Engineer: What stands out at this site is a tryptophan on one of the target's strands, with a lysine on a strand nearby and a run of small and polar loop residues alongside. The target is a bacterial SH3b domain-containing protein, and the binder is a nanobody.
Target sequence: MTYRNAAIFLAAFYLVLPNAGAQAPTPAVPAVLTAASSVYTSIGEKPAILYDGLSTKANKLFIVSRFQPLEVLVRLDKWTKVRDADGAIGWVENNVLSDRRFVRVTANVAEIRGTISSASPLIFEAQRDVLLEVTGAATNGWLPVRHRDGQSGFVRGVQVWGG
Starting binder sequence: QVQLQESGGGLVQAGGSLRLSCTASGRTSGINDMGWFRQAPGKDREFVAAIFSASGRTDNAGSVKGRFTISRDNAKNTVYLQMNSLKPEDTAVYYCAADAWDASDPSKAAFYWGQGTQVTVSS

Backbone model:
């Protein structure tokens, strides 16, 4: 007889809500750092360093490639605490983040289609870890995307991370 | 589950000194780094100083470098901000902050704020 680990909820963390300009989420934001839905950002044109603290004098953890999507955990005026697609957590300077949004393919092969239907024509395929730029809002579980070679289409949200 | 309580704020003349304290209570085992932020009337909350447990290093905002010193007493779960050579522009509410990391469950990241303590520097 195996036991089930059924009831461990001590999520004493809060997410800061996204889409705020320079002021929100401010350090004055109450202890609510967690929202029900995930918020994402992306690294800009240059690789960026993740730190174990909100200062360049903290330890450097690793480098994150250009355009990689990151989940926002805490947004401060000049620093954002993030989680990457592999679950690693660190602090990044806000000035290395971009308004261009990308997703990372998590399926072995993601199918990018002409419309929001699995029956629509296949436009191209993307291998795991390929980055696709998000070009609009999700609709019925499909996300409009563009590959860096210029091809565009719709990908199922379950095949990607970061959107 | 972490509470931060600041103390030591008050009214002080320009050129004077104050020492702020912040004591963490509750489930403090996950706290890695602690620091101070401040918010002046009509301005954004800004970074002041932090102390990083993993490296043992500290960092100060440029505006307070050489005047403010952050330190930590791990036995008391307390961080201090020694503020010397105070200027009227240092007038603000000072907030303690704690950055928590749960290495056994990285999905549980938390960042905690104190309620703030007022520092007023008269000219």
């Amino acid at each position: 007889m195996t036991y089930r680990n059924a009831a461990i909820f001590l999520a004493a963390f809060y997410l800061v809500l996204p889409n705020a300009g320079a002021q929100a989420p401010t350090p004055a934001v109450p202890a609510v750092l967690t929202a029900a839905s995930s918020v994402y950002t992306s690294i800009g044109e240059k690789p960026a360093i993740l730190y174990d603290g909100l200062s360049t004098k903290a330890n450097k953890l690793f480098i994150v490639s250009r355009f990689q999507p990151l989940e926002v955990l805490v947004r401060l005026d000049k620093w954002t605490k993030v989680r990457d697609a592999d679950g690693a957590i660190g602090w990044v300077e806000n000035n290395v983040l971009s308004d261009r949004r990308f997703v990372r393919v998590t399926a072995n092969v993601a199918e990018i289609r002409g419309t929001i239907s699995s029956a629509s024509p296949l436009i191209f395929e993307a291998q795991r870890d390929v980055l696709l730029e998000v070009t609009g809002a999700a609709t019925n579980g499909w996300l409009p995307v563009r590959h860096r070679d210029g091809q565009s289409g719709f990908v199922r949200g379950v095949q990607v991370w970061g959107g | 589950q972490v509470q931060l309580q600041e103390s030591g704020g008050g009214l002080v003349q320009a050129g004077g000194s104050l020492r702020l304290s912040c004591t963490a209570s509750g489930r403090t085992s996950g706290i890695n780094d602690m620091g101070w932020f401040r918010q002046a009337p009509g301005k954004d909350r800004e970074f002041v100083a932090a102390i990083f447990s993993a490296s043992g290093r500290t960092d100060n905002a440029g505006s307070v470098k050489g005047r403010f010193t952050i330190s930590r007493d791990n036995a008391k779960n307390t961080v201090y901000l020694q503020m010397n050579s105070l200027k009227p522009e240092d007038t603000a509410v000072y907030y303690c902050a704690a950055d928590a990391w749960d290495a056994s469950d990285p999905s549980k990241a938390a960042f905690y704020w104190g309620q703030g303590t007022q520092v007023t520097v008269s000219s």
Numbers simply count along each chain. What holds the starting complex together?

Analyst: Keep in mind that every structure and binding effect we discuss is computed. They are plausible, but nothing has been measured. In the model, binder Asp99, in CDR3, pairs its charge with target Lys81 and hydrogen-bonds to target Trp91. Beside it, binder Phe111 covers target Leu54, Val74, Leu76 and Trp91. In CDR2, binder Asp59 pairs with target Lys57 and hydrogen-bonds to target Ser55. Binder Phe52 and Trp101 add further contacts. This design is the current lead.

Engineer: Trial 1 makes D59M and D99N together, so it alters both of those acids. Would you classify the effect on binding as increased, decreased or unchanged?

Analyst: Decreased, and by a large predicted margin, so the current lead stays. The model finds no reliable placement, so there are no new contacts to read. Both changes remove a negative charge that faced a target lysine, which probably hurts, though the trial can't divide the blame.

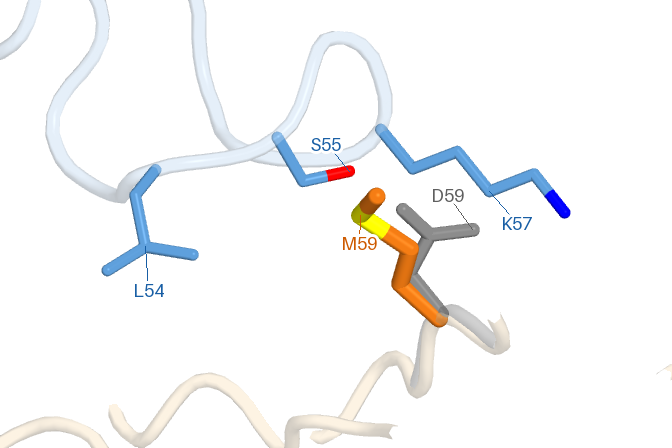
The D59M change laid onto the starting design's pose, with the old side chain in gray, the new one in orange and the target's Leu54, Ser55 and Lys57 in blue. Each close-up shows one of several predicted models, with close polar atoms joined by dashes; the text counts only contacts that most of the models share.

Engineer: Trial 2 works in CDR3 with F111L and Y112W. Phe111 covers target Leu54, Val74, Leu76 and Trp91, while its neighbor Tyr112 has no steady contact. Gain, loss, or no real change in binding?

Analyst: Loss, and a large one by prediction. The current lead is unchanged. No dependable interface forms. Leucine is still greasy but smaller than phenylalanine and not aromatic, so it may cover this patch less well. The new tryptophan next door could also be at fault.

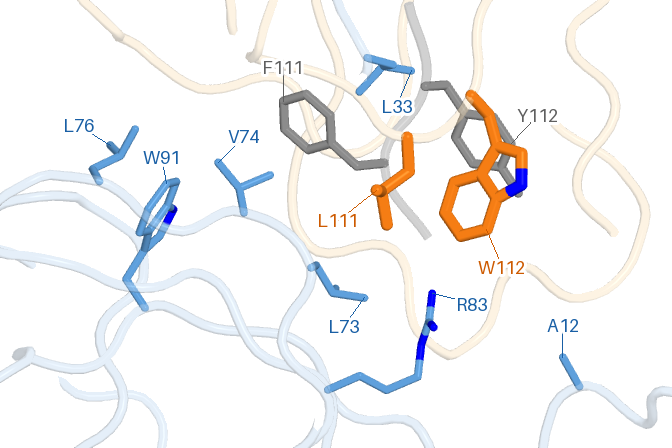
The F111L and Y112W changes, with the target's Ala12, Leu33, Leu73, Val74, Leu76, Arg83 and Trp91.

Engineer: Trial 3 takes three residues at the edge: S55E and T58P in CDR2, and S107R in CDR3. Ser55 sits lightly against target Lys57 and Asn59, Thr58 lightly against Lys57, and Ser107 near target Arg83. Should we expect the binder to improve?

Analyst: No, the predictions point to a steep decline, and the current lead holds. There is no trustworthy pose to inspect. One plausible problem is Arg107, which brings a positive charge toward the target's own arginine. That remains a guess, since three changes came together.

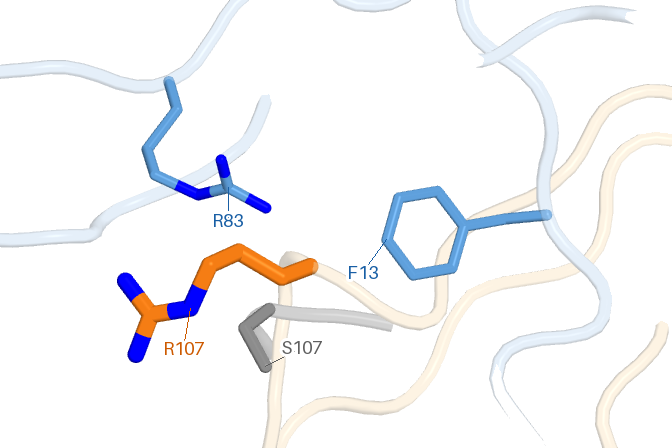
The S107R change laid onto the earlier design's pose, with the target's Phe13 and Arg83.

Engineer: Trial 4 combines R57S and T58S in CDR2 with K108T in CDR3. The Arg57 side chain hydrogen-bonds to the backbone of target Lys57, Thr58 only grazes that lysine, and Lys108 has no steady contact. Good idea or bad idea for binding?

Analyst: Neither, really: predicted binding holds about steady, and the current lead is kept. Ser57 still hydrogen-bonds to the backbone of target Lys57, and Ser58 still grazes it. Thr108 touches nothing steadily. The pose shifts a little, bringing binder Tyr95 against target Ala24. Serine is polar like arginine, which probably explains why the hydrogen bond survives.

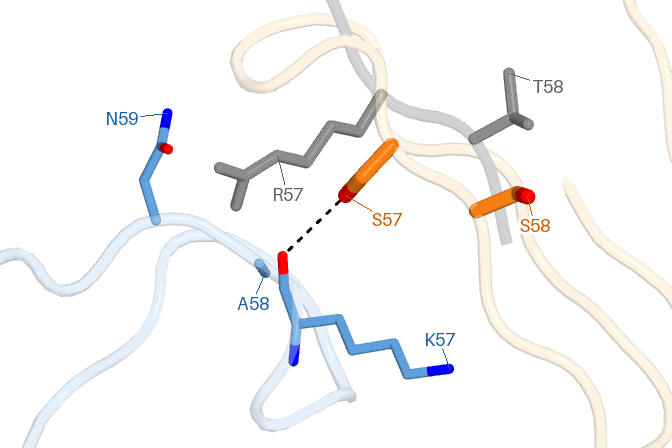
The R57S and T58S changes, with the target's Lys57, Ala58 and Asn59.

Engineer: Trial 5 is D33E in CDR1, S55T in CDR2 and F111V in CDR3. Asp33 lies lightly against target Asp52 and Gly53, Ser55 against Lys57 and Asn59, and Phe111 has the broad greasy contact we've described. Does this variant retain less affinity than the current lead?

Analyst: Yes, much less is predicted, so the lead doesn't move. The model can't settle the complex. Valine is far smaller than phenylalanine and has no ring, so lost coverage at position 111 is a reasonable suspect, but the other two changes aren't cleared.

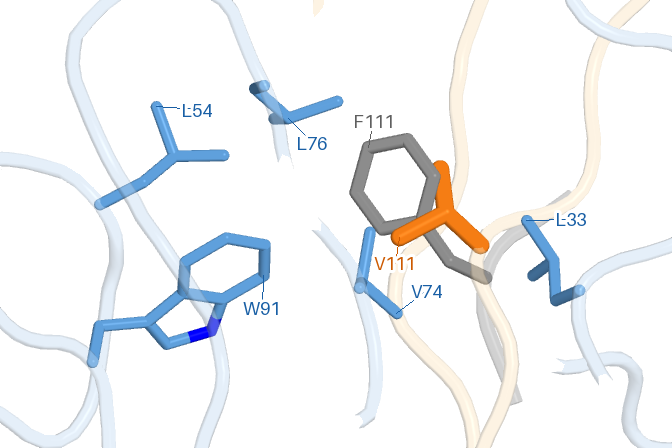
The F111V change laid onto the earlier design's pose, with the target's Leu33, Leu54, Val74, Leu76 and Trp91.

Engineer: Trial 6 brings S53L and S55G in CDR2 and W101P in CDR3. Ser53 has no steady contact, and Ser55 is a light neighbor of Lys57 and Asn59. Trp101 lies over target Asp52, Leu61, Lys81, Ile89 and Gly90. Should this variant bind the target worse than the current lead?

Analyst: Yes, far worse by prediction, and the current lead remains. No clear binding mode emerges. Proline is much smaller than tryptophan, so it would give up much of that contact, but the trial doesn't show whether this alone causes the drop.

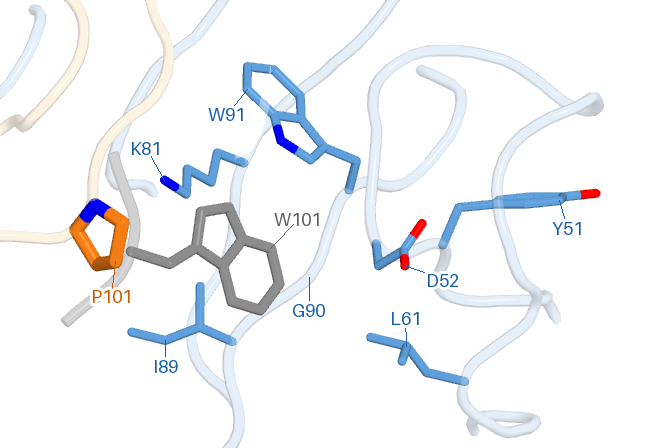
The W101P change laid onto the earlier design's pose, with the target's Tyr51, Asp52, Leu61, Lys81, Ile89, Gly90 and Trp91.

Engineer: Trial 7 is D59P, D99Y and F111Y. That covers the acid facing target Lys57, the acid facing Lys81 and Trp91, and the phenylalanine on the greasy patch. Increased, decreased or unchanged?

Analyst: Decreased, again by a large predicted margin. The lead stands, and the model offers no believable pose. Two negative charges that faced lysines are gone, a likely cost. Tyr111 keeps the ring but adds a polar group over a greasy patch. Its own share can't be separated.

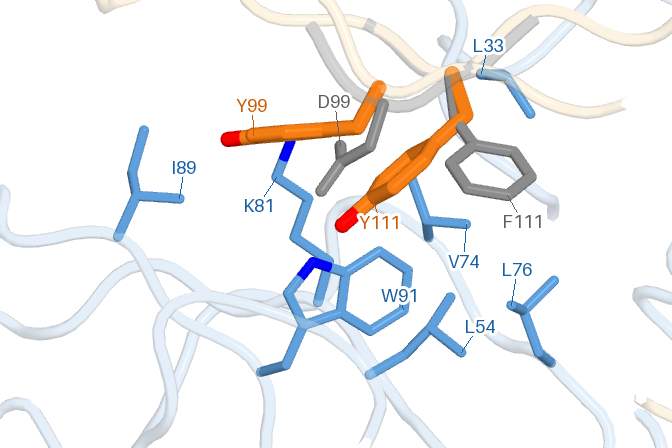
The F111Y and D99Y changes laid onto the earlier design's pose, with the target's Leu33, Leu54, Val74, Leu76, Lys81, Ile89 and Trp91.

Engineer: Trial 8 makes F52L in CDR2, with D99E and A109Q in CDR3. Phe52 lies on target Gly53, Ser55 and Ala58. Asp99 has its charge pair with Lys81 and its bond to Trp91, and Ala109 lightly meets Leu73, Lys81 and Ile89. Gain, loss, or no real change?

Analyst: Loss, predicted to be large, with no change of lead. The complex isn't resolved with any confidence. Glutamate keeps the negative charge but is longer than aspartate, so charge alone may not be enough at position 99. Leu52 and Gln109 could equally be involved.

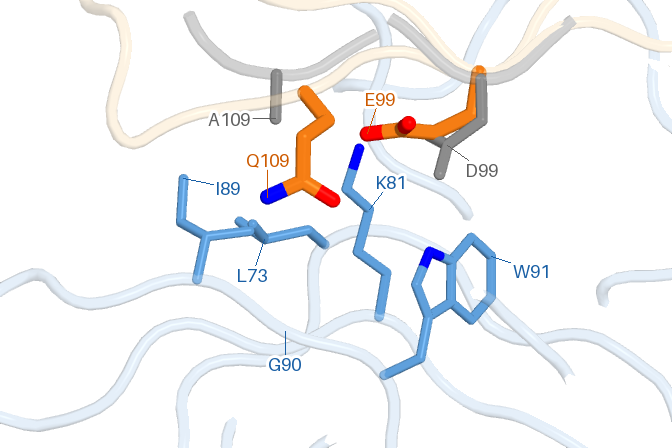
The D99E and A109Q changes laid onto the earlier design's pose, with the target's Leu73, Lys81, Ile89, Gly90 and Trp91.

Engineer: Trial 9 is D99L with Y112N, both in CDR3. Asp99 has the same partners as before, and Tyr112 makes no steady contact. Should we expect an improvement?

Analyst: No, a sharp decline is predicted, and the current lead carries on. The new contacts can't be read. Leucine has no charge to offer target Lys81, so position 99 is the likelier source, though Asn112 was never tested alone.

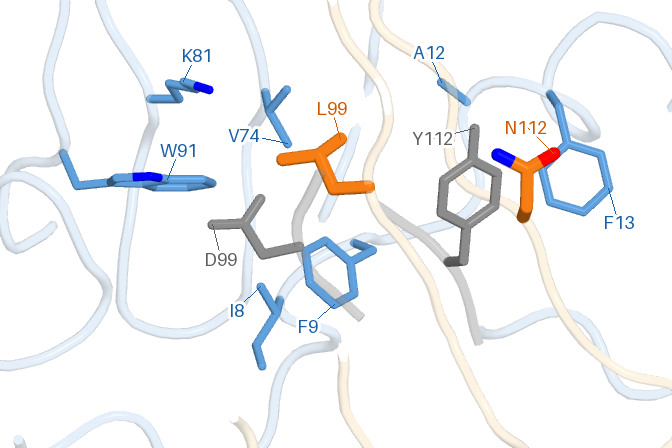
The D99L and Y112N changes, with the target's Ile8, Phe9, Ala12, Phe13, Val74, Lys81 and Trp91.

Engineer: Trial 10 stays in CDR3: K108Y, F111Q and Y112N. Of the three original residues, only Phe111 makes steady contact, with target Leu54, Val74, Leu76 and Trp91. Good idea or bad idea?

Analyst: A bad idea by prediction; binding drops a long way, and the lead is kept. The modelled pose is too uncertain to interpret. Glutamine is polar and lacks a ring, a poor match for the greasy patch. That makes it the leading suspect, not a proven cause.

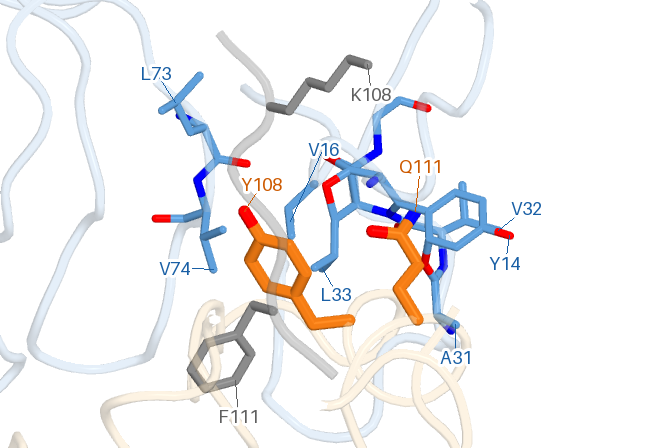
The F111Q and K108Y changes laid onto the earlier design's pose, with the target's Tyr14, Val16, Ala31, Val32, Leu33, Thr34, Leu73 and Val74.

Engineer: Trial 11 pairs S55I and D59Q in CDR2 with Y112V in CDR3. Ser55 is the light neighbor of Lys57 and Asn59, Asp59 holds Lys57 and Ser55, and Tyr112 has no steady contact. Does this variant retain less affinity than the current lead?

Analyst: Yes, far less is predicted, so nothing is carried forward. No firm interface appears. Glutamine is polar but uncharged, so it can't replace aspartate's charge pair with target Lys57. Ile55 and Val112 may contribute too.

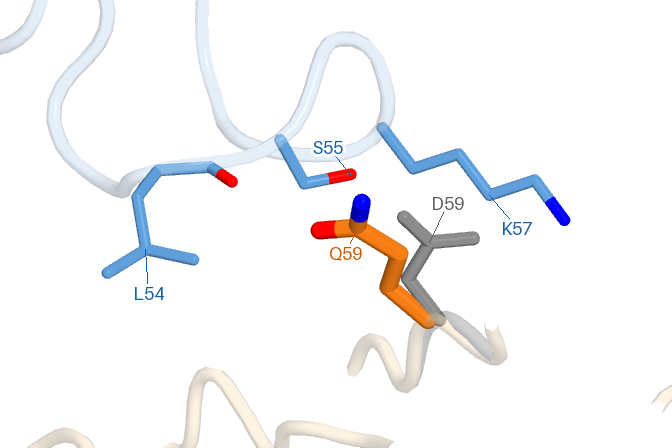
The D59Q change laid onto the earlier design's pose, with the target's Leu54, Ser55 and Lys57.

Engineer: Trial 12 is N32G in CDR1, S55N in CDR2 and A110Q in CDR3. Asn32 just reaches target Asp52, Ser55 grazes Lys57 and Asn59, and Ala110 grazes Lys81. Should this variant bind worse than the current lead?

Analyst: No, it is predicted to bind better, so all three changes carry forward in a new current lead. Asn55 now hydrogen-bonds to the backbone of target Lys57 and to target Asn59, and lies against Asn59. Gly32 has no steady contact, and Gln110 lightly meets Phe13 and Lys81. As the pose shifts, binder Pro106 reaches target Phe9, while Arg57 loses its hydrogen bond and binder Lys65 moves away from the like-charged Lys57. Asparagine's larger polar side chain probably helps among these polar loop residues, but the trial doesn't isolate it.

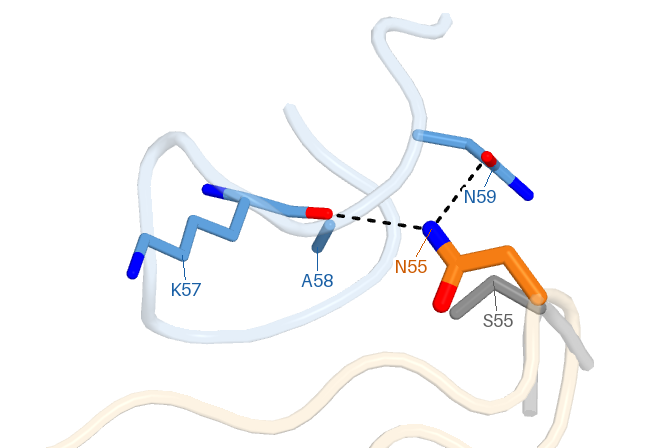
The S55N change, with the target's Lys57, Ala58 and Asn59.

Engineer: From that new lead, trial 13 makes N55Q, R57W and T58Q, all in CDR2. Asn55 has the hydrogen bonds you just described, while Arg57 and Thr58 only graze target Lys57. Increased, decreased or unchanged?

Analyst: Decreased, with a large predicted fall, so the lead from trial 12 stays. No convincing pose results. Glutamine is polar like asparagine but longer, and may not fit the same spot. The bulky Trp57 is another candidate.

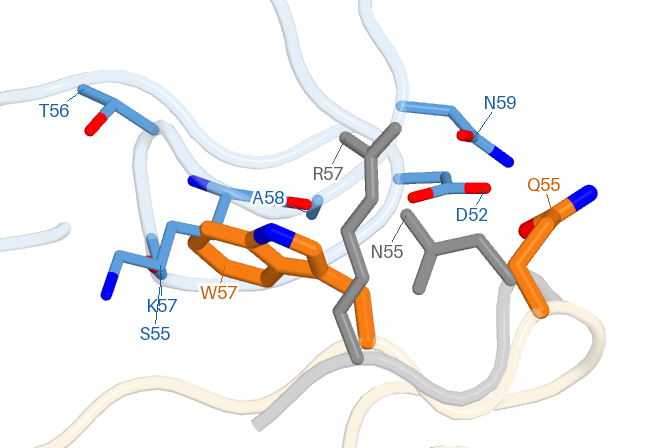
The N55Q and R57W changes laid onto the earlier design's pose, with the target's Asp52, Ser55, Thr56, Lys57, Ala58 and Asn59.

Engineer: Trial 14 is N55S, W101L and Q110A, so positions 55 and 110 return to their starting residues. Asn55 bonds to Lys57 and Asn59, Trp101 now lies on target Lys81 and Ile89, and Gln110 lightly meets Phe13 and Lys81. Gain, loss, or no real change?

Analyst: Loss, and the predicted drop is large. The lead is unchanged, and the new arrangement can't be trusted. Serine is smaller than asparagine and may give up its hydrogen bonds, but the contacts don't show which change matters most.

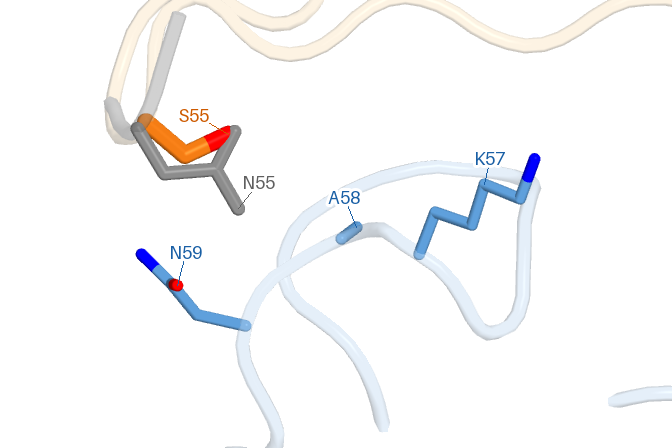
The N55S change laid onto the earlier design's pose, with the target's Lys57, Ala58 and Asn59.

Engineer: Trial 15 combines F52L in CDR2 with W101L and P106Q in CDR3. Phe52 covers target Gly53, Ser55 and Ala58, and Trp101 lies on Lys81 and Ile89. Pro106 sits on Phe9, with a backbone hydrogen bond to Arg83. Should we expect the binder to improve?

Analyst: Yes, improvement is predicted, and the three changes join the current lead. Leu52 rests on target Ser55, Lys57 and Ala58. Leu101 only grazes Ile89, and Gln106 has no steady contact. In the shifted pose, Arg57 regains its bond to the backbone of Lys57 and lies against that residue, while the backbone of binder Phe47 bonds to target Asp77. Asn55 no longer lies against Asn59. Leucine keeps position 52 greasy, but the contacts don't fully explain the gain, as CDR3 loses several.

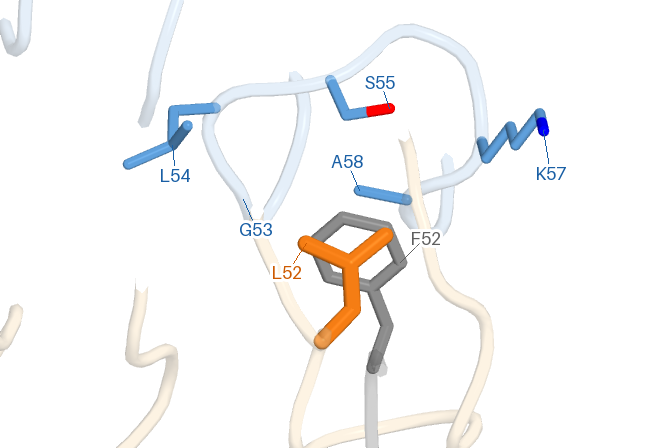
The F52L change, with the target's Gly53, Leu54, Ser55, Lys57 and Ala58.

Engineer: Trial 16 makes A50V in CDR2 and D105E in CDR3. Ala50 just reaches target Leu54, and Asp105 has no steady contact. Good idea or bad idea?

Analyst: A good idea by prediction: affinity rises, and both changes carry forward. Val50 now lies firmly against target Leu54, while Glu105 still touches nothing steadily. The backbones of binder Ala100 and Gln110 hydrogen-bond to Lys81, and Gln110 also covers Leu73, where Ala109 lets go. Valine's extra greasy bulk probably suits Leu54, though the pose shift may matter as well.

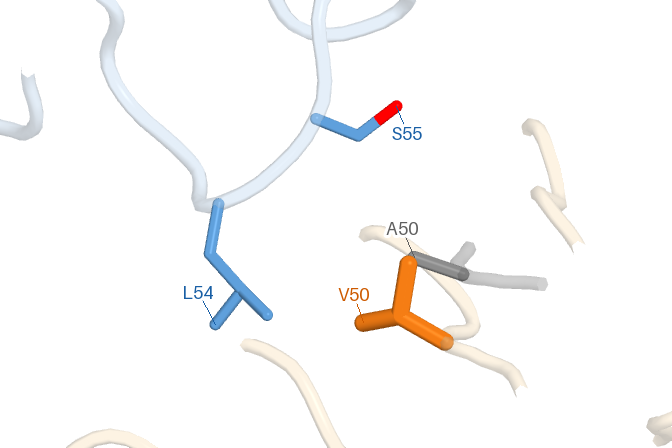
The A50V change, with the target's Leu54 and Ser55.

Engineer: That was the last trial. Which design is best overall?

Analyst: The one from trial 16, predicted to bind far better than the start. It carries N32G, A50V, F52L, S55N, W101L, D105E, P106Q and A110Q.
Final binder sequence: QVQLQESGGGLVQAGGSLRLSCTASGRTSGIGDMGWFRQAPGKDREFVAVILSANGRTDNAGSVKGRFTISRDNAKNTVYLQMNSLKPEDTAVYYCAADALDASEQSKAQFYWGQGTQVTVSS

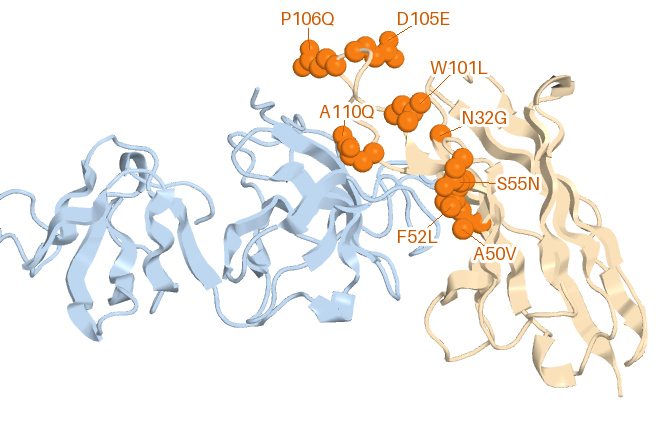
The whole final complex, with the target in pale blue, the binder in pale orange and the side chains that differ from the start as orange spheres.

Engineer: So what does this target want from a binder?

Analyst: The predictions favor a negative charge at binder positions 59 and 99, facing target Lys57 and Lys81. Every trial that replaced either aspartate fell sharply, including the one with glutamate at 99, so size may matter there too. All of those trials carried other changes, so this is a strong hint, not proof.

Position 111 seems to want phenylalanine over target Val74, Leu76 and Trp91. Leucine, valine, tyrosine and glutamine all appeared in failing sets, which argues against shrinking it or making it polar.

At position 55, asparagine is favored beside target Lys57 and Asn59. Glutamate, threonine, glycine, isoleucine and glutamine came only in failing sets, and so did the return to serine. Greasy side chains suit positions 50 and 52, near target Leu54 and Ala58, though F52L appeared in one failing set as well as a successful one.

Elsewhere there is more freedom. Arg57 can become serine at little predicted cost, but tryptophan there came in a failing set. Trp101 isn't essential, since leucine is accepted in the final design, although it also featured in a failure. Tyr112 is best left alone: every set that changed it failed, always alongside another change. Above all, avoid giving up the two acids or the phenylalanine to gain contacts at the edge.